# Nanobody design against Spt5

The target was transcription elongation factor Spt5 from Thermoprotei, possibly a single domain of it.

Target sequence: MITHDELKRNEEKKRPRRLMSRFYAVRTTAGQEMNVAMLIYNRVRAAKLDVKAIIVPPNAKGYVILEAPGPNVVYNAIQELKHVKGLVPGVFSDDDIKRALIPKSPLIGLKEGDIVEIIAGPFRGMKAKIIRVDVAKNEAVLNILESSYPLQIMVSGDYVKPVRKQQTQGGT

Starting nanobody, numbered sequentially: QVQLQESGGGLVQPGGSLRLSCAASGDISDVDEVGWYRQSPGKQRELVATILSDVLRIHVYSVKGRFTISRENAKNAWYLQMNSLKPEDTGVYYCHAMDESDRESWGQGTQVTVSS

This is the structural model for those sequences.
Amino acid sequence: MITHDELKRNEEKKRPRRLMSRFYAVRTTAGQEMNVAMLIYNRVRAAKLDVKAIIVPPNAKGYVILEAPGPNVVYNAIQELKHVKGLVPGVFSDDDIKRALIPKSPLIGLKEGDIVEIIAGPFRGMKAKIIRVDVAKNEAVLNILESSYPLQIMVSGDYVKPVRKQQTQGGT
Amino acid sequence: QVQLQESGGGLVQPGGSLRLSCAASGDISDVDEVGWYRQSPGKQRELVATILSDVLRIHVYSVKGRFTISRENAKNAWYLQMNSLKPEDTGVYYCHAMDESDRESWGQGTQVTVSS
Repeated sequence: MITHDELKRNEEKKRPRRLMSRFYAVRTTAGQEMNVAMLIYNRVRAAKLDVKAIIVPPNAKGYVILEAPGPNVVYNAIQELKHVKGLVPGVFSDDDIKRALIPKSPLIGLKEGDIVEIIAGPFRGMKAKIIRVDVAKNEAVLNILESSYPLQIMVSGDYVKPVRKQQTQGGT
Repeated sequence: QVQLQESGGGLVQPGGSLRLSCAASGDISDVDEVGWYRQSPGKQRELVATILSDVLRIHVYSVKGRFTISRENAKNAWYLQMNSLKPEDTGVYYCHAMDESDRESWGQGTQVTVSS
């Protein structure tokens, strides 16, 4: 939680040329993002390119994000690298890049009564009904549907996935 | 196999707003980039905004802060909200989709005219 005064003090630190950097998206072969990031890193170090950050976004397959002062630096960093498809024209806003870096909880959009499959742990493969969701803690309380008596468990949201049903009726 | 249809273009005064809509049909399961391009008179078609992997929103510098791309997956649609329109924004706007195999699909285009 950030107070009003703390926000003001953070914003008064200005005139840094580093705030003129931009974020660029580089298209890659899906599944090769980390390999591409390592290739870029090696080139950036060897050629001393002015790339400030190399980011593999957690929720966007097929892309690597570079922070650099301009597109020419990005082009030099990615030129002729294996698995690189090219530079996406345009830039992110600061808000968009922050949103891109936050891992999505698998629980976002899930609610009480939804049916999920457990995909890890000792209950792997079982169906369960959501009793409660805590997106902030990434935790869900589940009622196991394949038990003959009430069995509730608390699991990480990473252990569940929605059951695919084309009944988009549930009243939203 | 992906078919795209734009709507929402028109004539507006400078400073006005428009919202473009793109409706997609066909097999969109492999589409991983959606966006909007425009073609001004006498110029080549250029990117305006795109959403990569349903997560990364990118806008070209000339429209940053005035235009916002968004996507509504339940309706297989994406939108371009255009605010603070300028005469320089005049052109034909095309929706665009690209799949994981780099196959592109384009709409027919919708005219946006910003003039007094």

All structures and binding effects described here were computed, not measured.

## CDR2 and the target's loops

The first round tried I58F, at a binder isoleucine that rested against target V88, G90, V91 and F92. In the model, the swap appeared to impair binding. No reliable pose emerged, perhaps because the ring was too bulky to lie against that loop.

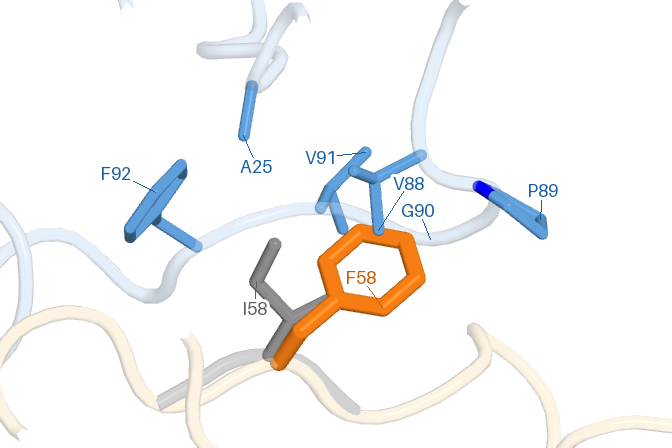
I58F overlaid on the earlier pose near target V88, G90, V91 and F92, with the old side chain gray, the new one orange and target residues blue. Each close-up shows one of several predicted models, with close polar atoms joined by dashes; the discussion ignores those that don't recur across predictions.

V55I lengthened a binder valine that only grazed target N59. The swap was predicted to be binding-neutral and was not kept. Isoleucine made fuller contact with N59, but a little more hydrocarbon against a polar residue probably offered little.

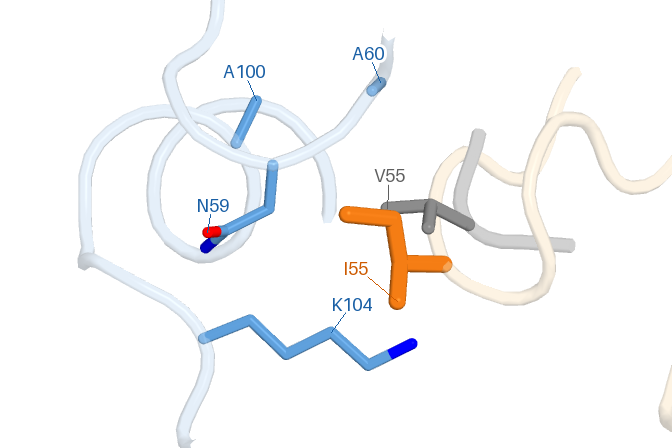
V55I beside target N59, A60, A100 and K104.

T50W replaced a binder threonine in faint contact with target V88. The variant probably bound less strongly, by prediction. Its placement was uncertain, and there may have been no room for tryptophan's double ring.

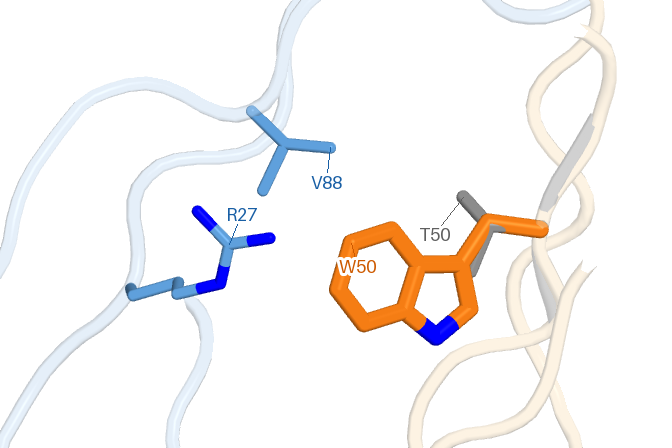
T50W overlaid on the earlier pose, with target R27 and V88.

## CDR1 and CDR2 around target Y63 and V91

The next round combined D32V and L56I. Binder D32 had brushed target Y63, while binder L56 lay against target A60, Y63, F92 and A100. Predicted recognition of the target was better, and the double variant became the current lead.

V32 still only brushed Y63, and I56 retained just F92 and A100. Binder V55 gained a backbone hydrogen bond to target R99 and packing against R99 and A100, while binder S53 lost its hydrogen bond to the target K61 backbone. CDR2 may have settled closer to the target's helix, but neither swap could be credited alone.

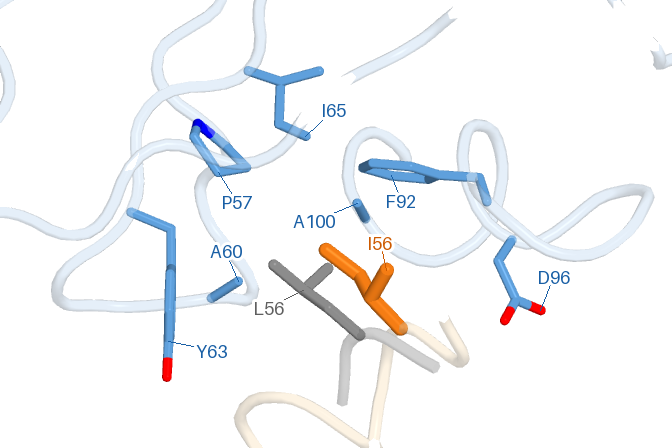
L56I among target A60, Y63, F92 and A100.

L52P altered a binder leucine that leaned on target Y63. Computed binding was far worse than that of the current lead, and the model could not place the variant reliably. Proline restricts the backbone and lacks leucine's reach, and either could have disturbed the fit.

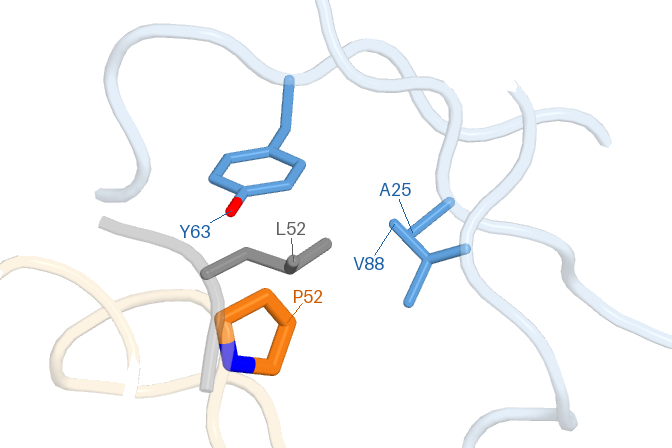
L52P near target A25, Y63 and V88.

H59Y changed a binder histidine that hydrogen-bonded to target S93 and made a backbone-to-backbone bond with target V91. As modeled, it appeared to weaken binding. Tyrosine kept the V91 bond but lost the one to S93, a loss that a new salt bridge between binder K64 and target D94 apparently did not offset.

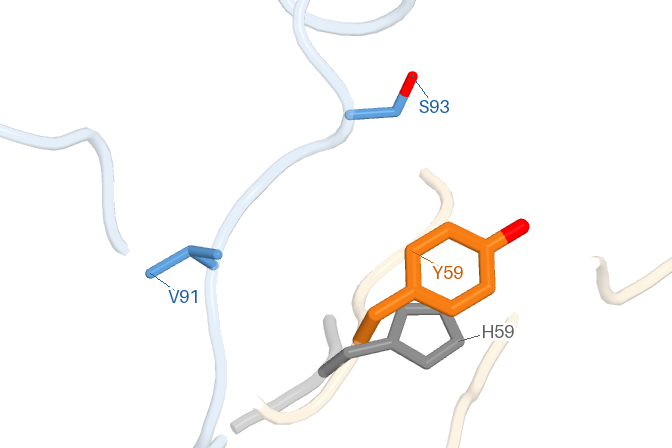
H59Y with target V91 and S93.

L52Y returned to the binder leucine resting on target Y63. For this binder, the swap was predicted to hinder binding severely, and it gave no dependable pose. Together with the proline result, this suggested a space suited to a medium-sized aliphatic side chain.

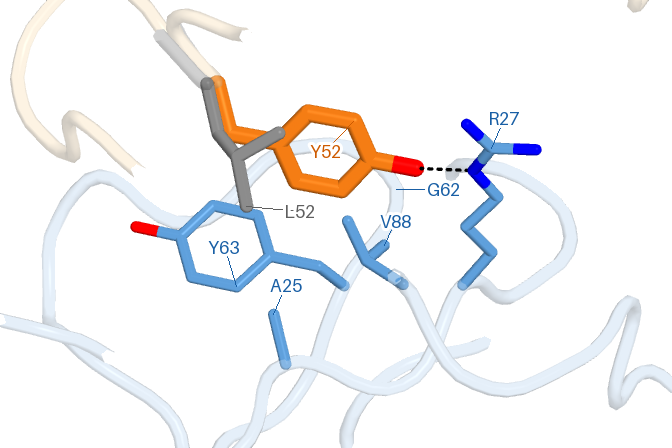
L52Y near target A25, R27, Y63 and V88.

I58R put a long, charged side chain where the binder's isoleucine met target V88, G90, V91 and F92. The prediction was that this variant bound much less strongly. No convincing pose was found. Like phenylalanine, arginine may have crowded the loop, while also bringing charge to a nonpolar surface.

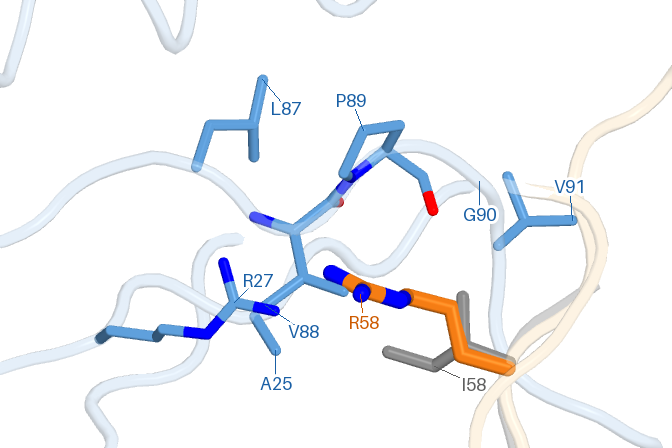
I58R overlaid on the earlier pose, with target V88, P89, G90 and V91.

H59E replaced the binder histidine that bonded to target S93 and the V91 backbone. Computed recognition was much poorer, and the pose became uncertain. Since tyrosine had also fallen short, histidine's particular shape and hydrogen bonding may have helped hold the backbones together.

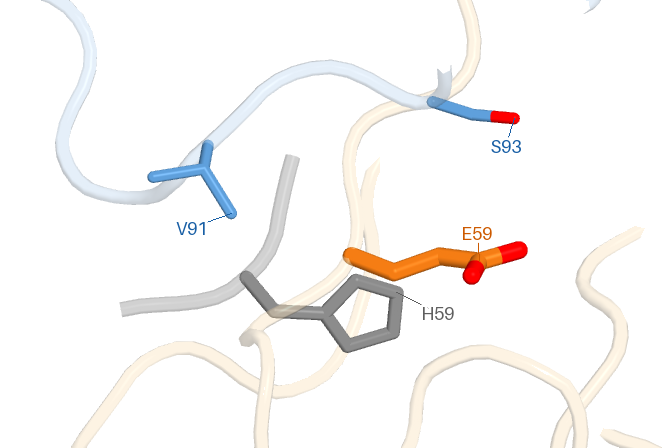
H59E with target V91 and S93.

I58G removed the binder side chain that had covered target V88, G90, V91 and F92. Predicted binding was better than that of the current lead, and the swap was carried forward.

Glycine only grazed V91 and F92, but the pose shifted. Binder T50 and L52 now met target F92, and binder I56 reached target D96, while binder V55 gave up its contacts with target N59 and R99. Removing bulk, or freeing the backbone, probably let the neighboring residues seat better.

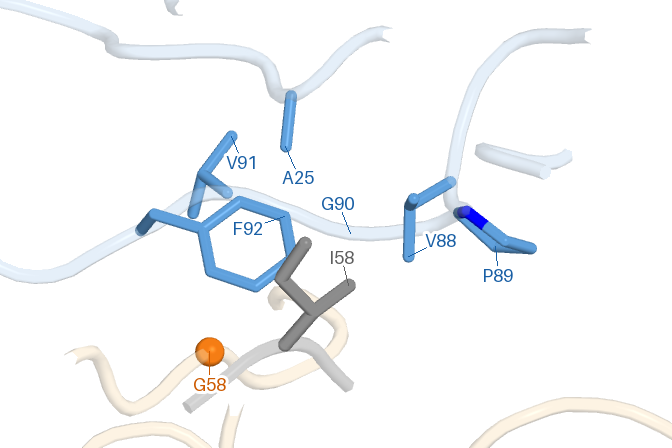
I58G beside target V88, G90, V91 and F92.

## The target's helix from D96 to A100

R57M and M98L were tried together. Binder R57 had formed a salt bridge and a backbone hydrogen bond with target D96, and paired backbones with target S93, although it lay near the like-charged target R99. Binder M98, in CDR3, rested on target R27. The modeled pair appeared to impair binding greatly.

L98 kept the R27 contact, but M57 merely skimmed target F92, D96 and R99. The pose moved, breaking the backbone bond between binder H59 and target V91 and pulling binder I56 off target D96 and I97. New packing by binder L52, V55 and I56 did not compensate. The lost salt bridge was a plausible cause, though this round could not separate the swaps.

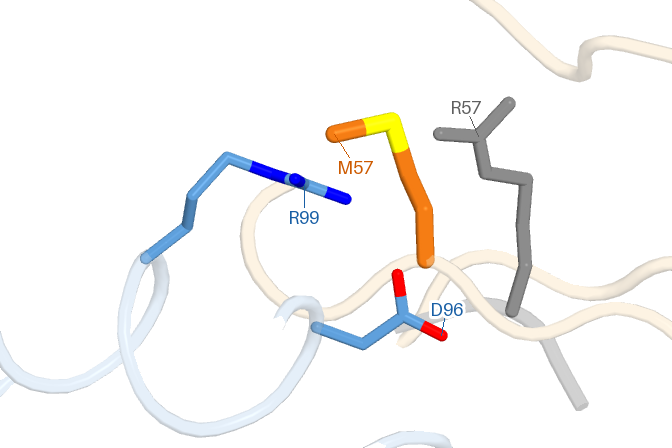
R57M near target D96 and R99.

R57L alone replaced the binder arginine that engaged target D96 and S93. It was predicted to hinder binding. Leucine made only faint contact with target D96 and R99, and the shifted pose again lost the V91 backbone bond and binder I56's contacts with D96 and I97. Gains at binder L52 and S53 were not enough. Arginine's pairing with D96 seemed to anchor CDR2 despite the nearby positive charge.

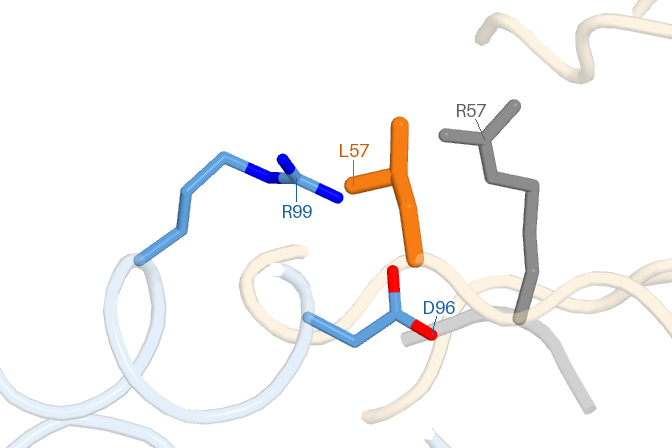
R57L near target D96 and R99.

I56R targeted a binder isoleucine nestled among target F92, D96, I97 and A100. According to the model, the variant probably bound far less strongly. It had no reliable pose, and the mostly nonpolar site likely could not accommodate a long, charged side chain.

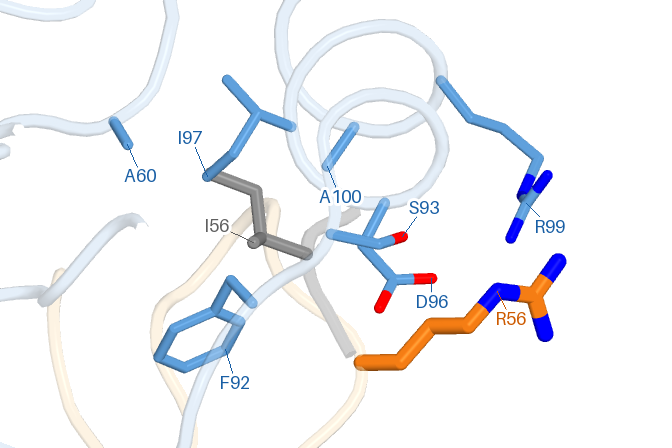
I56R among target F92, D96, I97 and A100.

I56T put a smaller, polar residue against the same target residues. Predicted recognition was much poorer, again without a settled pose. Threonine is branched like isoleucine, so the site seemed to need hydrophobic bulk and not branching alone.

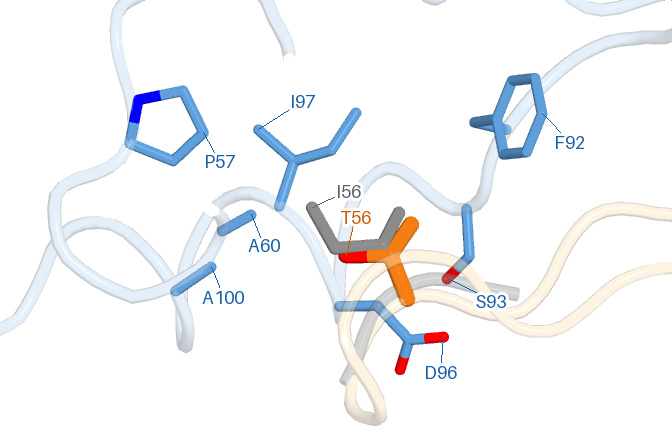
I56T overlaid on the earlier pose, with target F92, D96, I97 and A100.

## CDR1 and CDR2 beside target Y63 and F92

V32N changed the binder valine that lightly touched target Y63. Computed binding was better than that of the current lead, and the variant took its place. The pose shifted, but asparagine also only brushed Y63, so the contacts did not explain the gain.

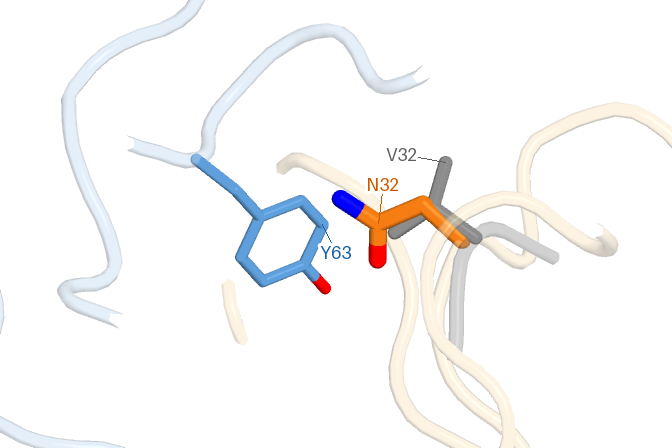
V32N beside target Y63.

G58D added an acidic side chain at the binder glycine that grazed target V91 and F92. In the model, it appeared to impair binding sharply. No dependable pose remained, consistent with a tight spot that disfavored both bulk and charge.

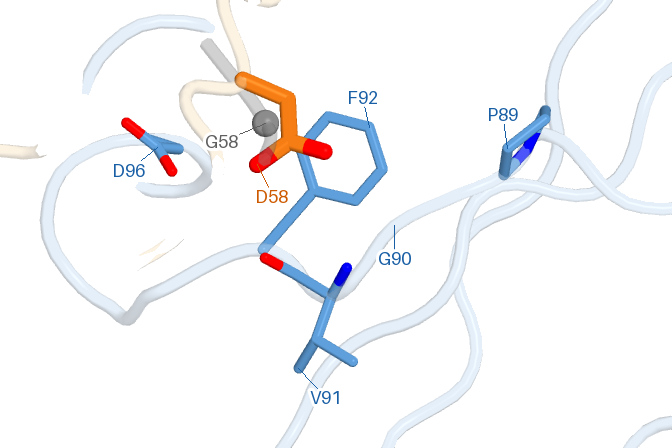
G58D near target G90, V91, F92 and D96.

S53A removed the hydroxyl from a binder serine resting on target A60. The swap was predicted to be binding-neutral and was not adopted. Alanine touched target A60 and Y63, while binder Y61 lost contact with target R22. The hydroxyl seemed dispensable in this pose.

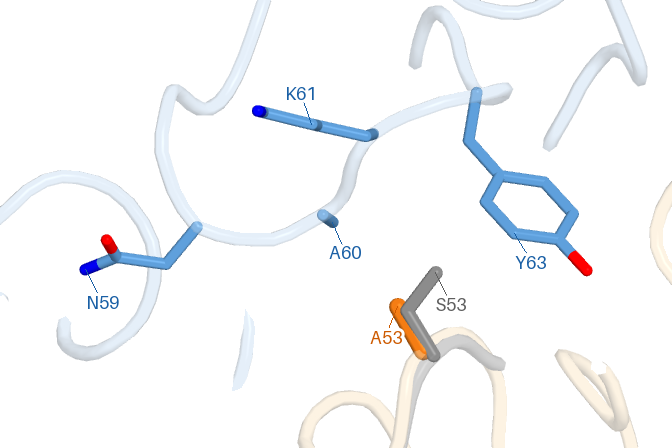
S53A near target A60, K61 and Y63.

## The whole interface

The best design carried D32N, L56I and I58G relative to the start. It was predicted to bind far better than the starting nanobody, with moderate confidence in the modeled interface.

Final sequence: QVQLQESGGGLVQPGGSLRLSCAASGDISDVNEVGWYRQSPGKQRELVATILSDVIRGHVYSVKGRFTISRENAKNAWYLQMNSLKPEDTGVYYCHAMDESDRESWGQGTQVTVSS

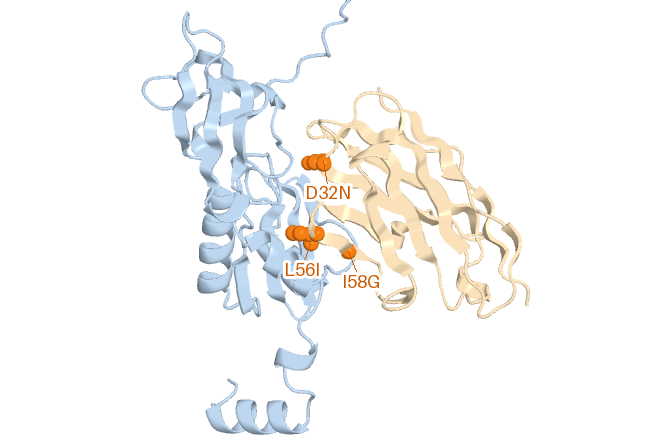
The final complex, with the target pale blue, the binder pale orange and side chains that differ from the start as orange spheres.

## What Spt5 wants from a binder

The predictions favored an interface carried by CDR2. Binder position 56 needed an aliphatic side chain such as isoleucine against target F92, I97 and A100, and position 52 suited leucine against target Y63 and F92. Arginine at binder 57 supplied the salt bridge to target D96. Histidine was preferred at binder 59, whose backbone paired with target V91. Glycine did best at binder 58, apparently letting its neighbors close in on F92.

Outside CDR2, asparagine was favored over valine at binder 32, for unclear reasons. Salt bridges from binder E33 to target R27 and from binder D102 to target K85 persisted but were never tested. Conservative swaps at binder 53 and 55 made little difference.

The predictions argued against bulk or charge at binder 58, tryptophan at 50, proline or tyrosine at 52, polar or charged residues at 56, hydrophobic replacements at 57, and tyrosine or glutamate at 59.